Q: The target is a cation transporter from Mitsuokella multacida, and the sequence shown may be one domain of it.

Target sequence: MRALFASGKVPELPAAAGAREEVLPSGAEVETIPVPEPHAERKPAPAAETLPQRSYRIEVDCANCANLMEQAANKVDGVKHAAINFMMQEMKVEFERDADQQSVMERVREACKKIEDDCEIYI

Starting nanobody, with residues numbered sequentially along the chain: QVQLVESGGGLVQAGGSLRLSCTASGRVSDIRLMAWFRQAPGKEREFLATVFFRKGTTYYMDSVKGRFTISRDKGKNTVYLQMDSLKPEDTAVYYCTARLRRSPFAFYWGQGTQVTVSS

Predicted structure:
């Protein structure tokens, strides 16, 4: 894993609803200092039009359980693609167009808890 | 509110061994896992191994599997890294990290300890 984050420009990422692919990735542009940046101001997930991707912190103590949780997340309506990085304890989710991300993630968490009831996804 | 202090680094000849330790102190409640990373000069920090505190389950990167062993002492909130058969390419600053249960934003790092392996 790359422990840095400090410089990438890289992924910017289109963000939210489709029509705006000019949308800023949010500001993801750049600082040169390694400060913690709570720039959560660009957060409101736009409701429509884009295929946004978000990362969520998770708790799962078993690699096989994480694989099953990943498979379950990929079957939830509204999820285009989900991936768990077990080493970093994160789940990345790419949502379908127009998905209600909060509602979708609540269903993802429920599906994951059926596999491992003491796991957690922080939505 | 939680501090991690690493120790055990130093200079060692190739083929030798070192044991690192890292103790969490402060408002430590329930450690979920502790892990070791390292960063060599000019390179990105890389994950090495983790141990989950409740059951002691361990996971390793292939690059160190078989040579490094991670372990923990729950009562002391301490993680260890036994490093055997050291090579010059293991020279790096070694960092420990910890995550507590139910604290998703609490991601703690130590200040690092230098390990130098001479040929």
């Amino acid at each position: 894993m790359r422990a840095l984050f400090a410089s990438g420009k890289v992924p910017e990422l289109p963000a939210a609803a489709g029509a705006r692919e000019e949308v800023l990735p949010s500001g993801a542009e750049v600082e040169t200092i390694p400060v913690p940046e709570p720039h959560a101001e660009r957060k409101p997930a736009p409701a429509a039009e884009t295929l946004p991707q978000r990362s969520y912190r998770i708790e799962v103590d078993c690699a096989n359980c994480a694989n099953l949780m990943e498979q379950a997340a990929n079957k939830v309506d509204g999820v285009k693609h989900a991936a768990i990085n077990f080493m970093m304890q994160e789940m990345k989710v790419e949502f379908e167009r127009d998905a209600d991300q909060q509602s979708v993630m609540e269903r993802v968490r429920e599906a994951c808890k059926k596999i491992e009831d003491d796991c957690e996804i922080y939505i | 509110q939680v501090q991690l202090v690493e120790s055990g680094g130093g200079l060692v000849q190739a083929g030798g061994s070192l044991r690192l330790s890292c103790t969490a102190s402060g408002r430590v409640s329930d450690i979920r896992l502790m892990a070791w990373f390292r960063q060599a000069p000019g390179k990105e920090r890389e994950f090495l191994a983790t141990v989950f505190f409740r059951k002691g389950t361990t996971y390793y990167m292939d690059s160190v599997k078989g040579r490094f062993t991670i372990s923990r002492d729950k009562g002391k909130n301490t993680v260890y890294l036994q490093m055997d058969s050291l090579k010059p390419e293991d020279t790096a600053v070694y960092y420990c990290t910890a995550r507590l249960r139910r604290s998703p934003f609490a991601f703690y790092w130590g200040q690092g300890t230098q390990v130098t392996v001479s040929s």

The structures discussed here, and every gain, loss or neutral result, are computed rather than measured. The first edit is Lys55→Arg, in CDR2. What does it do?

A: Predicted binding is unchanged, so the parent sequence stays as it was. Lys55 has no steady contact with the target, and neither does Arg55, although the pose shifts. Both side chains are long and positively charged, which probably makes this a near-neutral swap.

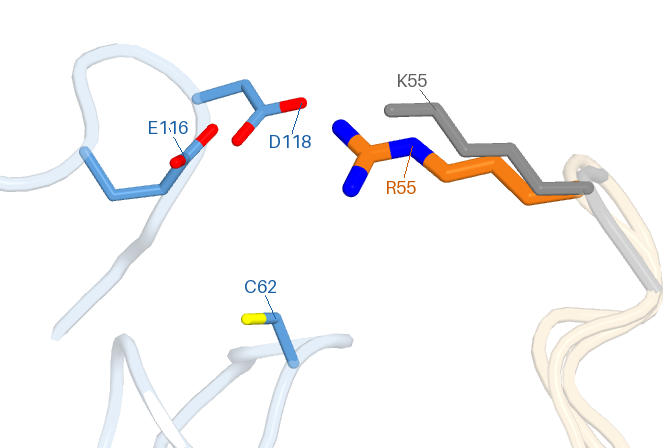
Close-up of Lys55→Arg, with the old side chain in gray, the new one in orange and target residues Cys62, Glu116 and Asp118 in blue. In every panel, a dashed line is a polar contact in that particular model; the description keeps to bonds found in a majority of the models.

Q: Next is Arg32→Tyr, in CDR1. Arg32 lies against the target's Glu59 and Gln89, forms salt bridges with Glu59 and Asp61, and hydrogen-bonds to Gln89. How does the variant fare?

A: It ranks higher and becomes the new parent sequence. Tyr32 gives up the salt bridges but still rests against Glu59, and its side chain hydrogen-bonds to the backbone of Val60 and Asp61. The binder's Phe52 also gains contact with Gln89. Tyrosine probably suits this strand edge and loop because it offers both an aromatic surface and a polar group.

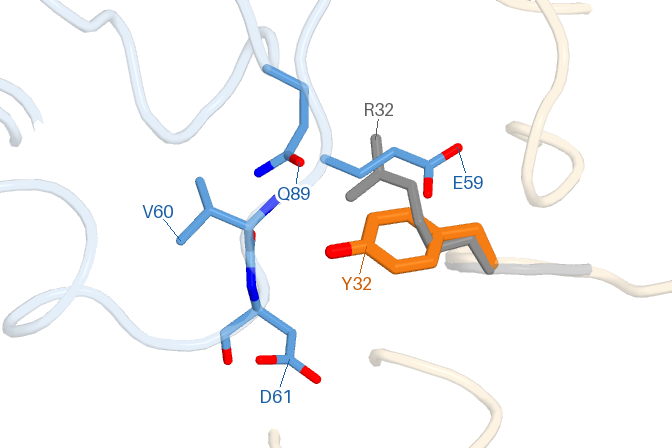
Arg32→Tyr near target residues Glu59, Val60, Asp61 and Gln89, with the old binder laid onto the new pose.

Q: What about Ser103→Tyr, in CDR3?

A: This one is expected to hurt, and it is not carried forward. In the parent sequence, the backbone of Ser103 hydrogen-bonds to the target's Tyr122, on a strand. With Tyr103 that bond is gone, the new side chain finds no steady contact, and the pose shifts. A likely reason is that the much larger residue disturbs a place where the backbone does the work.

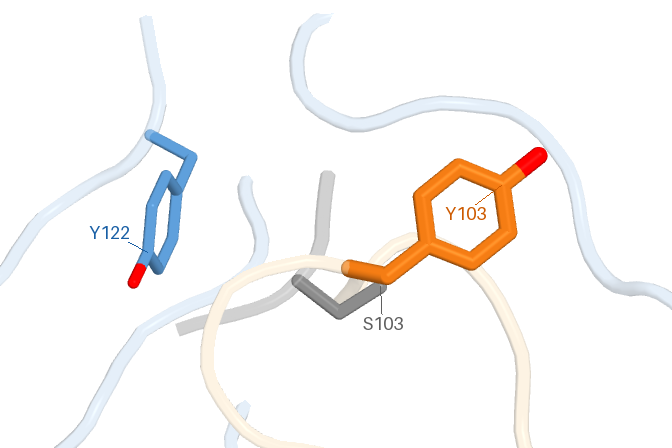
Ser103→Tyr in CDR3, with target residue Tyr122.

Q: Then a double edit in CDR3, Arg102→Tyr/Phe107→Leu?

A: The pair is predicted to be harmful, and the parent sequence stands. Position 102 keeps its backbone hydrogen bond to Glu59 and adds one to Tyr122. Phe107, however, loses its contact with Met88, on a target helix, and Leu107 instead makes a backbone-to-backbone bond with Glu22. Elsewhere, Arg99 hydrogen-bonds to the backbone of Met88 and Phe105 meets Val23. The loss of an aromatic surface at 107 may matter, but the two edits came together and the blame can't be divided.

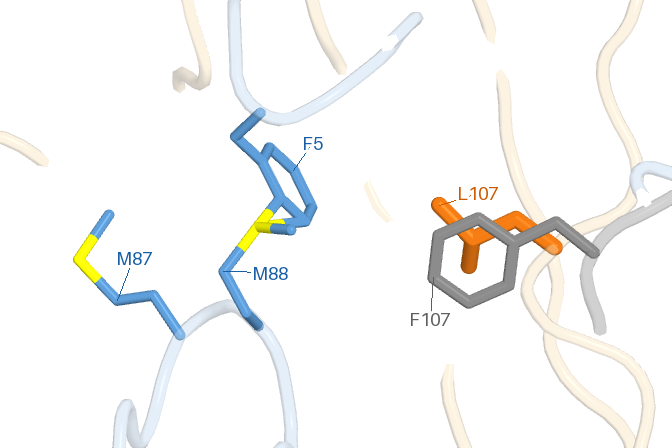
Phe107→Leu, with target residues Phe5, Met87 and Met88.

Q: Does Ser103→Asn, a smaller change than tyrosine at that position, behave differently?

A: It also ranks lower, so Ser103 remains. The backbone hydrogen bond to Tyr122 gives way to a faint contact. As the pose shifts, the binder's Tyr59 loses both its hydrogen bond to the backbone of Ala63 and its contact with that residue, while Tyr32 gains a hydrogen bond to Gln89. Asparagine, too, is bulkier than serine, which may be what this position tolerates poorly.

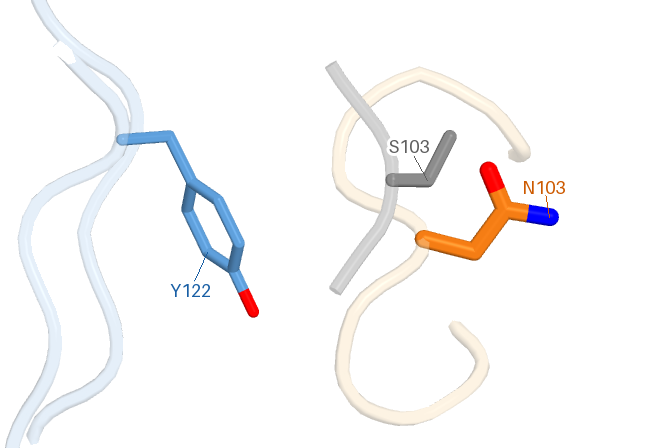
Ser103→Asn, with target residue Tyr122.

Q: Arg99→Ala, also in CDR3, replaces a positive residue that sits close to the target's Arg57. What follows?

A: A predicted gain, and the variant becomes the parent sequence. Ala99 makes only light contact with Arg57, and the pose shifts. Since little new contact appears, the benefit plausibly comes from removing the repulsion between two positive charges.

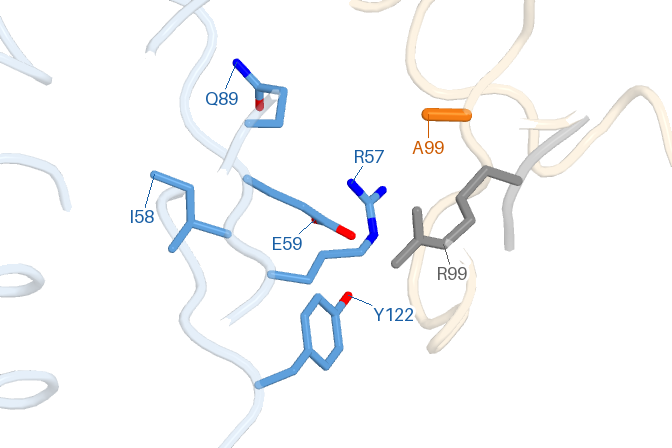
Arg99→Ala, with target residues Arg57, Ile58, Glu59, Gln89 and Tyr122.

Q: Thr57→Arg, in CDR2, puts a positive charge where threonine has no steady contact. Does that help?

A: It is predicted to be harmless but no better, so Thr57 stays. Arg57 of the binder does form a salt bridge with the target's Asp61 and hydrogen-bonds to its backbone. The contacts alone don't explain why these additions bring no gain.

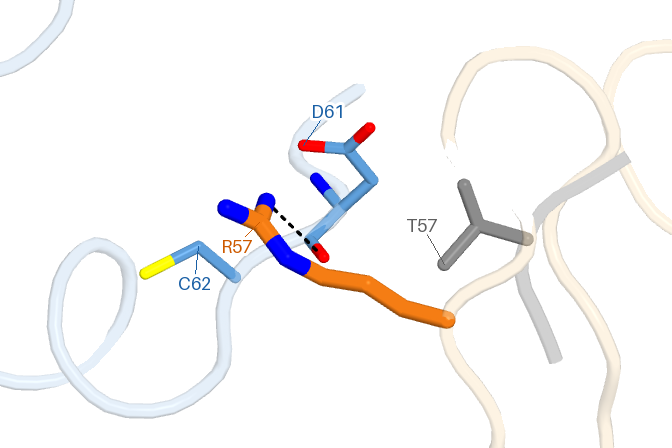
Thr57→Arg on the binder, with target residues Asp61 and Cys62.

Q: And Tyr59→Leu, in CDR2? Tyr59 rests against Ala63 and Phe86, on target helices, and its side chain hydrogen-bonds to the backbone of Ala63.

A: Predicted binding is greatly reduced, and the edit is dropped. Leu59 still meets Phe86 and adds Met87, but contact with Ala63 disappears along with the hydrogen bond. Leucine has no polar group in its side chain to replace that bond, a probable part of the large loss.

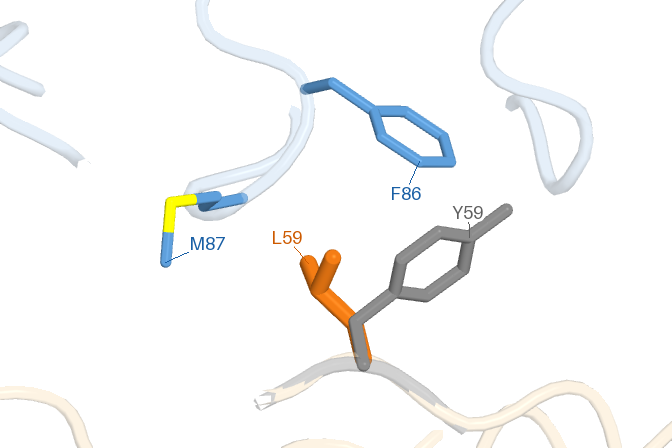
Tyr59→Leu near target residues Phe86 and Met87, with the old binder laid onto the new pose.

Q: Consider Phe52→Leu, also in CDR2. Phe52 lies against Asp61, Phe86 and Gln89.

A: This is a large predicted loss, and Phe52 is kept. The model no longer settles on a trustworthy placement for the binder, so no new contacts can be read. Leucine is greasy too, but smaller and not aromatic, which suggests that the ring itself is needed here.

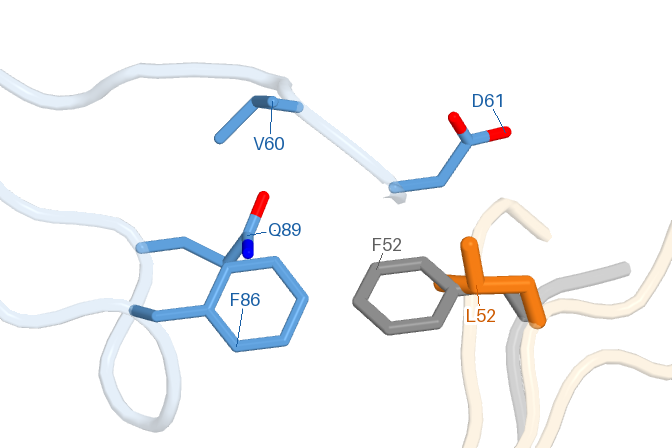
Phe52→Leu laid onto the earlier design's pose, with target residues Val60, Asp61, Phe86 and Gln89.

Q: Does Tyr59→Arg, which brings a long polar side chain to position 59, do any better than leucine?

A: No, it too ranks far lower, and Tyr59 stays. Here again the predicted complex has no dependable arrangement. Arginine can hydrogen-bond but lacks an aromatic ring, whereas leucine is greasy but cannot hydrogen-bond, so this site seems to want both features of tyrosine.

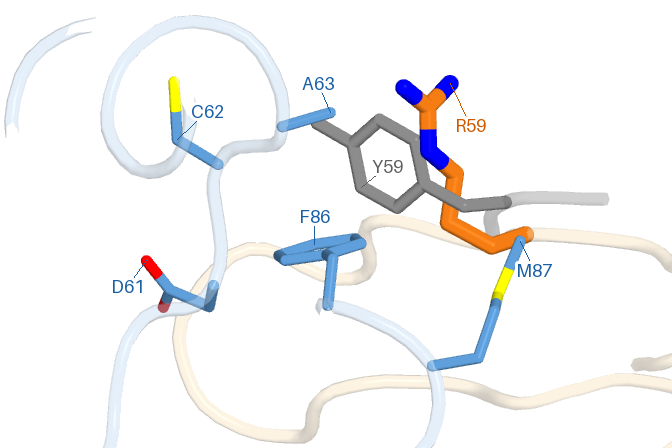
Tyr59→Arg, with target residues Asp61, Cys62, Ala63, Phe86 and Met87.

Q: Lys55→Arg returns, now paired with an edit in CDR3: Lys55→Arg/Ala106→Gly. What happens?

A: The pair is expected to help and becomes the parent sequence. Arg55 now forms salt bridges with Asp61 and Asp118, while Arg54 loses its own with Asp61. Gly106 keeps a slight contact with Arg57 but not the one Ala106 had with Glu22, and the backbone of Ser103 regains its hydrogen bond to Tyr122. Extra charge pairing may contribute, but Lys55→Arg alone was neutral in an earlier parent, and the pair can't be separated here.

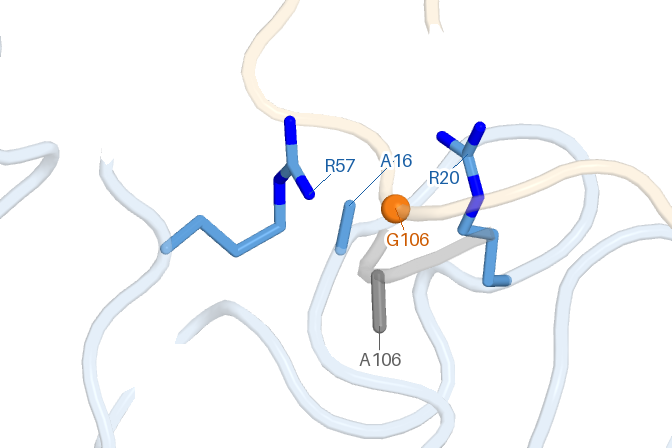
Ala106→Gly near target residues Ala16, Arg20 and Arg57, with the old binder laid onto the new pose.

Q: How about a triple edit, Asp30→Ser/Tyr32→Asn in CDR1 with Phe105→Tyr in CDR3?

A: Predicted binding is unchanged, and the parent sequence is retained. Position 30 has no steady contact before or after. Asn32 only grazes Glu59 and Gln89, losing tyrosine's hydrogen bonds, and Tyr105 loses the backbone hydrogen bond to Arg57 that Phe105 made. Against that, the binder's Arg101 gains a salt bridge with Asp118. The new charge pair may offset the losses, though the edits can't be judged singly.

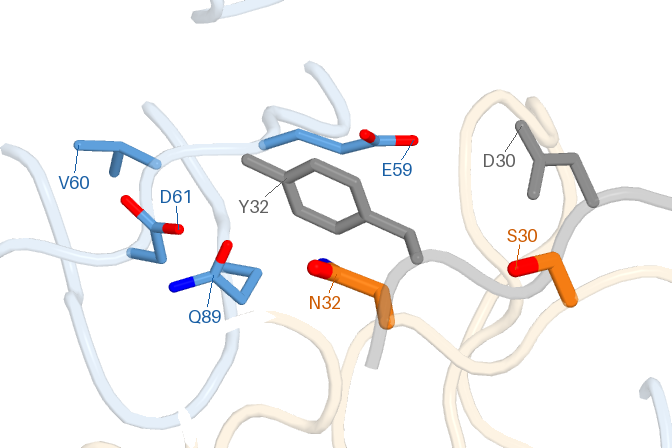
Asp30→Ser and Tyr32→Asn, with target residues Glu59, Val60, Asp61 and Gln89.

Q: Phe52→Leu can be asked again, in the current parent sequence. Is the answer the same?

A: Yes, it is a large predicted loss here too, and Phe52 stays. Once more there is no reliable placement to read. The edits made since the first attempt don't compensate for losing the larger aromatic side chain.

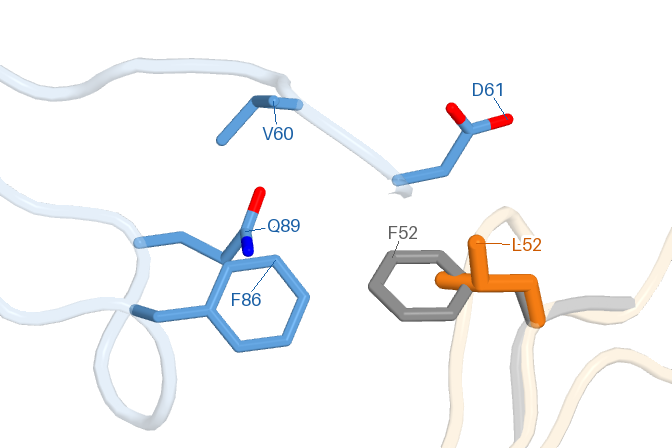
Phe52→Leu in the later parent, laid onto the earlier design's pose, with target residues Val60, Asp61, Phe86 and Gln89.

Q: What does Gly106→Tyr do in CDR3?

A: It ranks lower, so Gly106 remains. Tyr106 gains plenty: it lies against Arg57, Met88 and Glu90 and hydrogen-bonds to the backbone of Met88. But the pose shifts, Ser103 loses its backbone bond to Tyr122, and Phe107 loses contact with Gln89. The large side chain probably displaces neighbors that matter more.

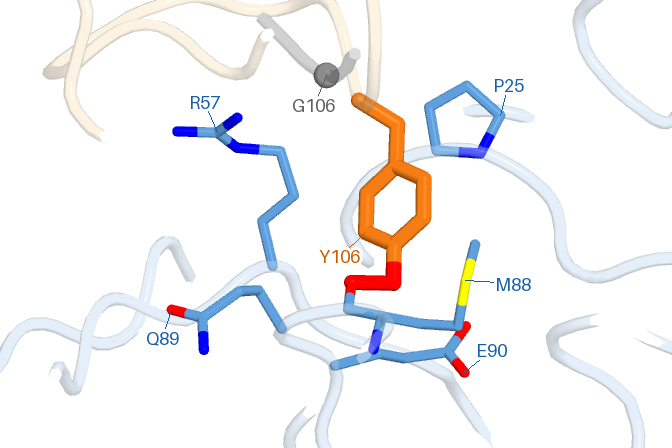
Gly106→Tyr near target residues Pro25, Arg57, Met88, Gln89 and Glu90, with the old binder laid onto the new pose.

Q: Another triple: Met34→Thr in CDR1 with Ala99→Leu/Arg102→Gly in CDR3?

A: A predicted gain, and this variant becomes the parent sequence. Position 34 has no steady contact either way. Leu99 now covers Arg57 and Gln89, and Gly102 keeps the backbone hydrogen bond to Glu59 while adding one to Tyr122. Arg54 regains its salt bridge with Asp61, and Tyr59 reaches Met87, though Phe107 loses Gln89. Leucine's added greasy surface may help, but no single edit can claim the credit.

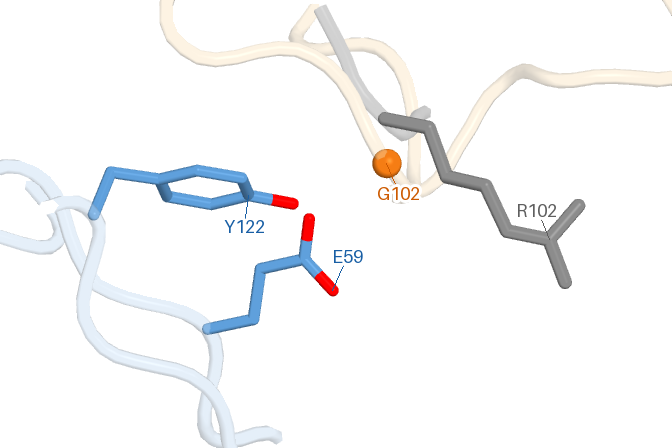
Arg102→Gly, with target residues Glu59 and Tyr122.

Q: And Phe105→Tyr on its own?

A: It is predicted to be neutral, and Phe105 stays. The backbone hydrogen bond to Arg57 is present with either residue, which fits a position whose backbone matters more than its side chain.

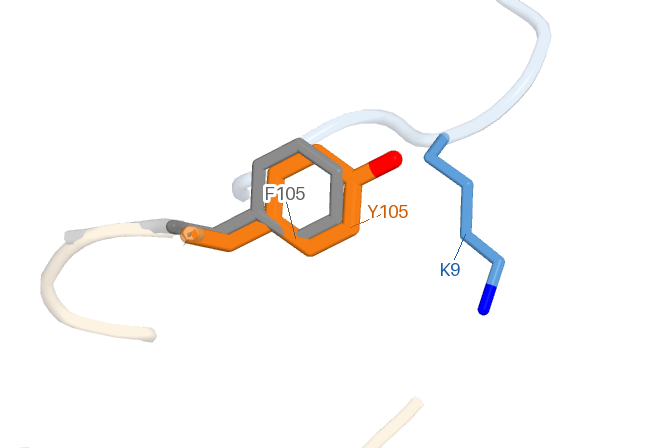
Phe105→Tyr near target residue Lys9, with the old binder laid onto the new pose.

Q: Which sequence ranks best overall, then?

A: The parent sequence left after that last edit. It ranks far higher than the starting design and differs from it by Arg32→Tyr, Met34→Thr, Lys55→Arg, Arg99→Leu, Arg102→Gly and Ala106→Gly.

Final sequence: QVQLVESGGGLVQAGGSLRLSCTASGRVSDIYLTAWFRQAPGKEREFLATVFFRRGTTYYMDSVKGRFTISRDKGKNTVYLQMDSLKPEDTAVYYCTALLRGSPFGFYWGQGTQVTVSS

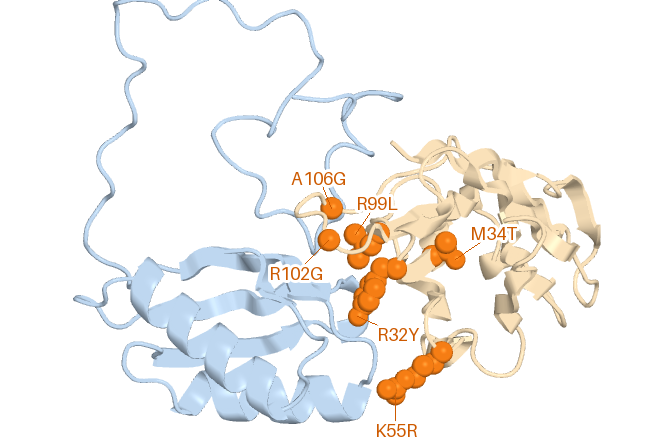
The whole final complex, with the target in pale blue, the binder in pale orange and the side chains that differ from the start as orange spheres.

Q: What does this target want from a binder?

A: The predictions favor aromatic residues in CDR2 above all. Phe52, against Asp61, Phe86 and Gln89, should stay phenylalanine rather than leucine, and Tyr59, at Ala63 and Phe86, should keep its ring and its hydrogen bond; leucine and arginine both fail there by a wide margin. In CDR1, Tyr32 is favored over arginine, though asparagine was neutral alongside other edits.

The acidic residues Glu59, Asp61 and Asp118 suit positive partners such as Arg54, yet another arginine at 57 adds nothing, and the value of Arg55 remains uncertain. Near the target's Arg57, position 99 is better without a positive charge; leucine there looks promising but was tested only in company.

Along CDR3, backbone hydrogen bonds to Arg57, Glu59 and Tyr122 call for restraint. Serine is preferred at 103 over asparagine or tyrosine, and glycine at 106 over tyrosine. Glycine at 102 keeps the backbone bonds, though its own effect is unproven. Phenylalanine and tyrosine are equivalent at 105, and Phe107 is best kept against Met88, with the caution that its replacement was tried only in a pair.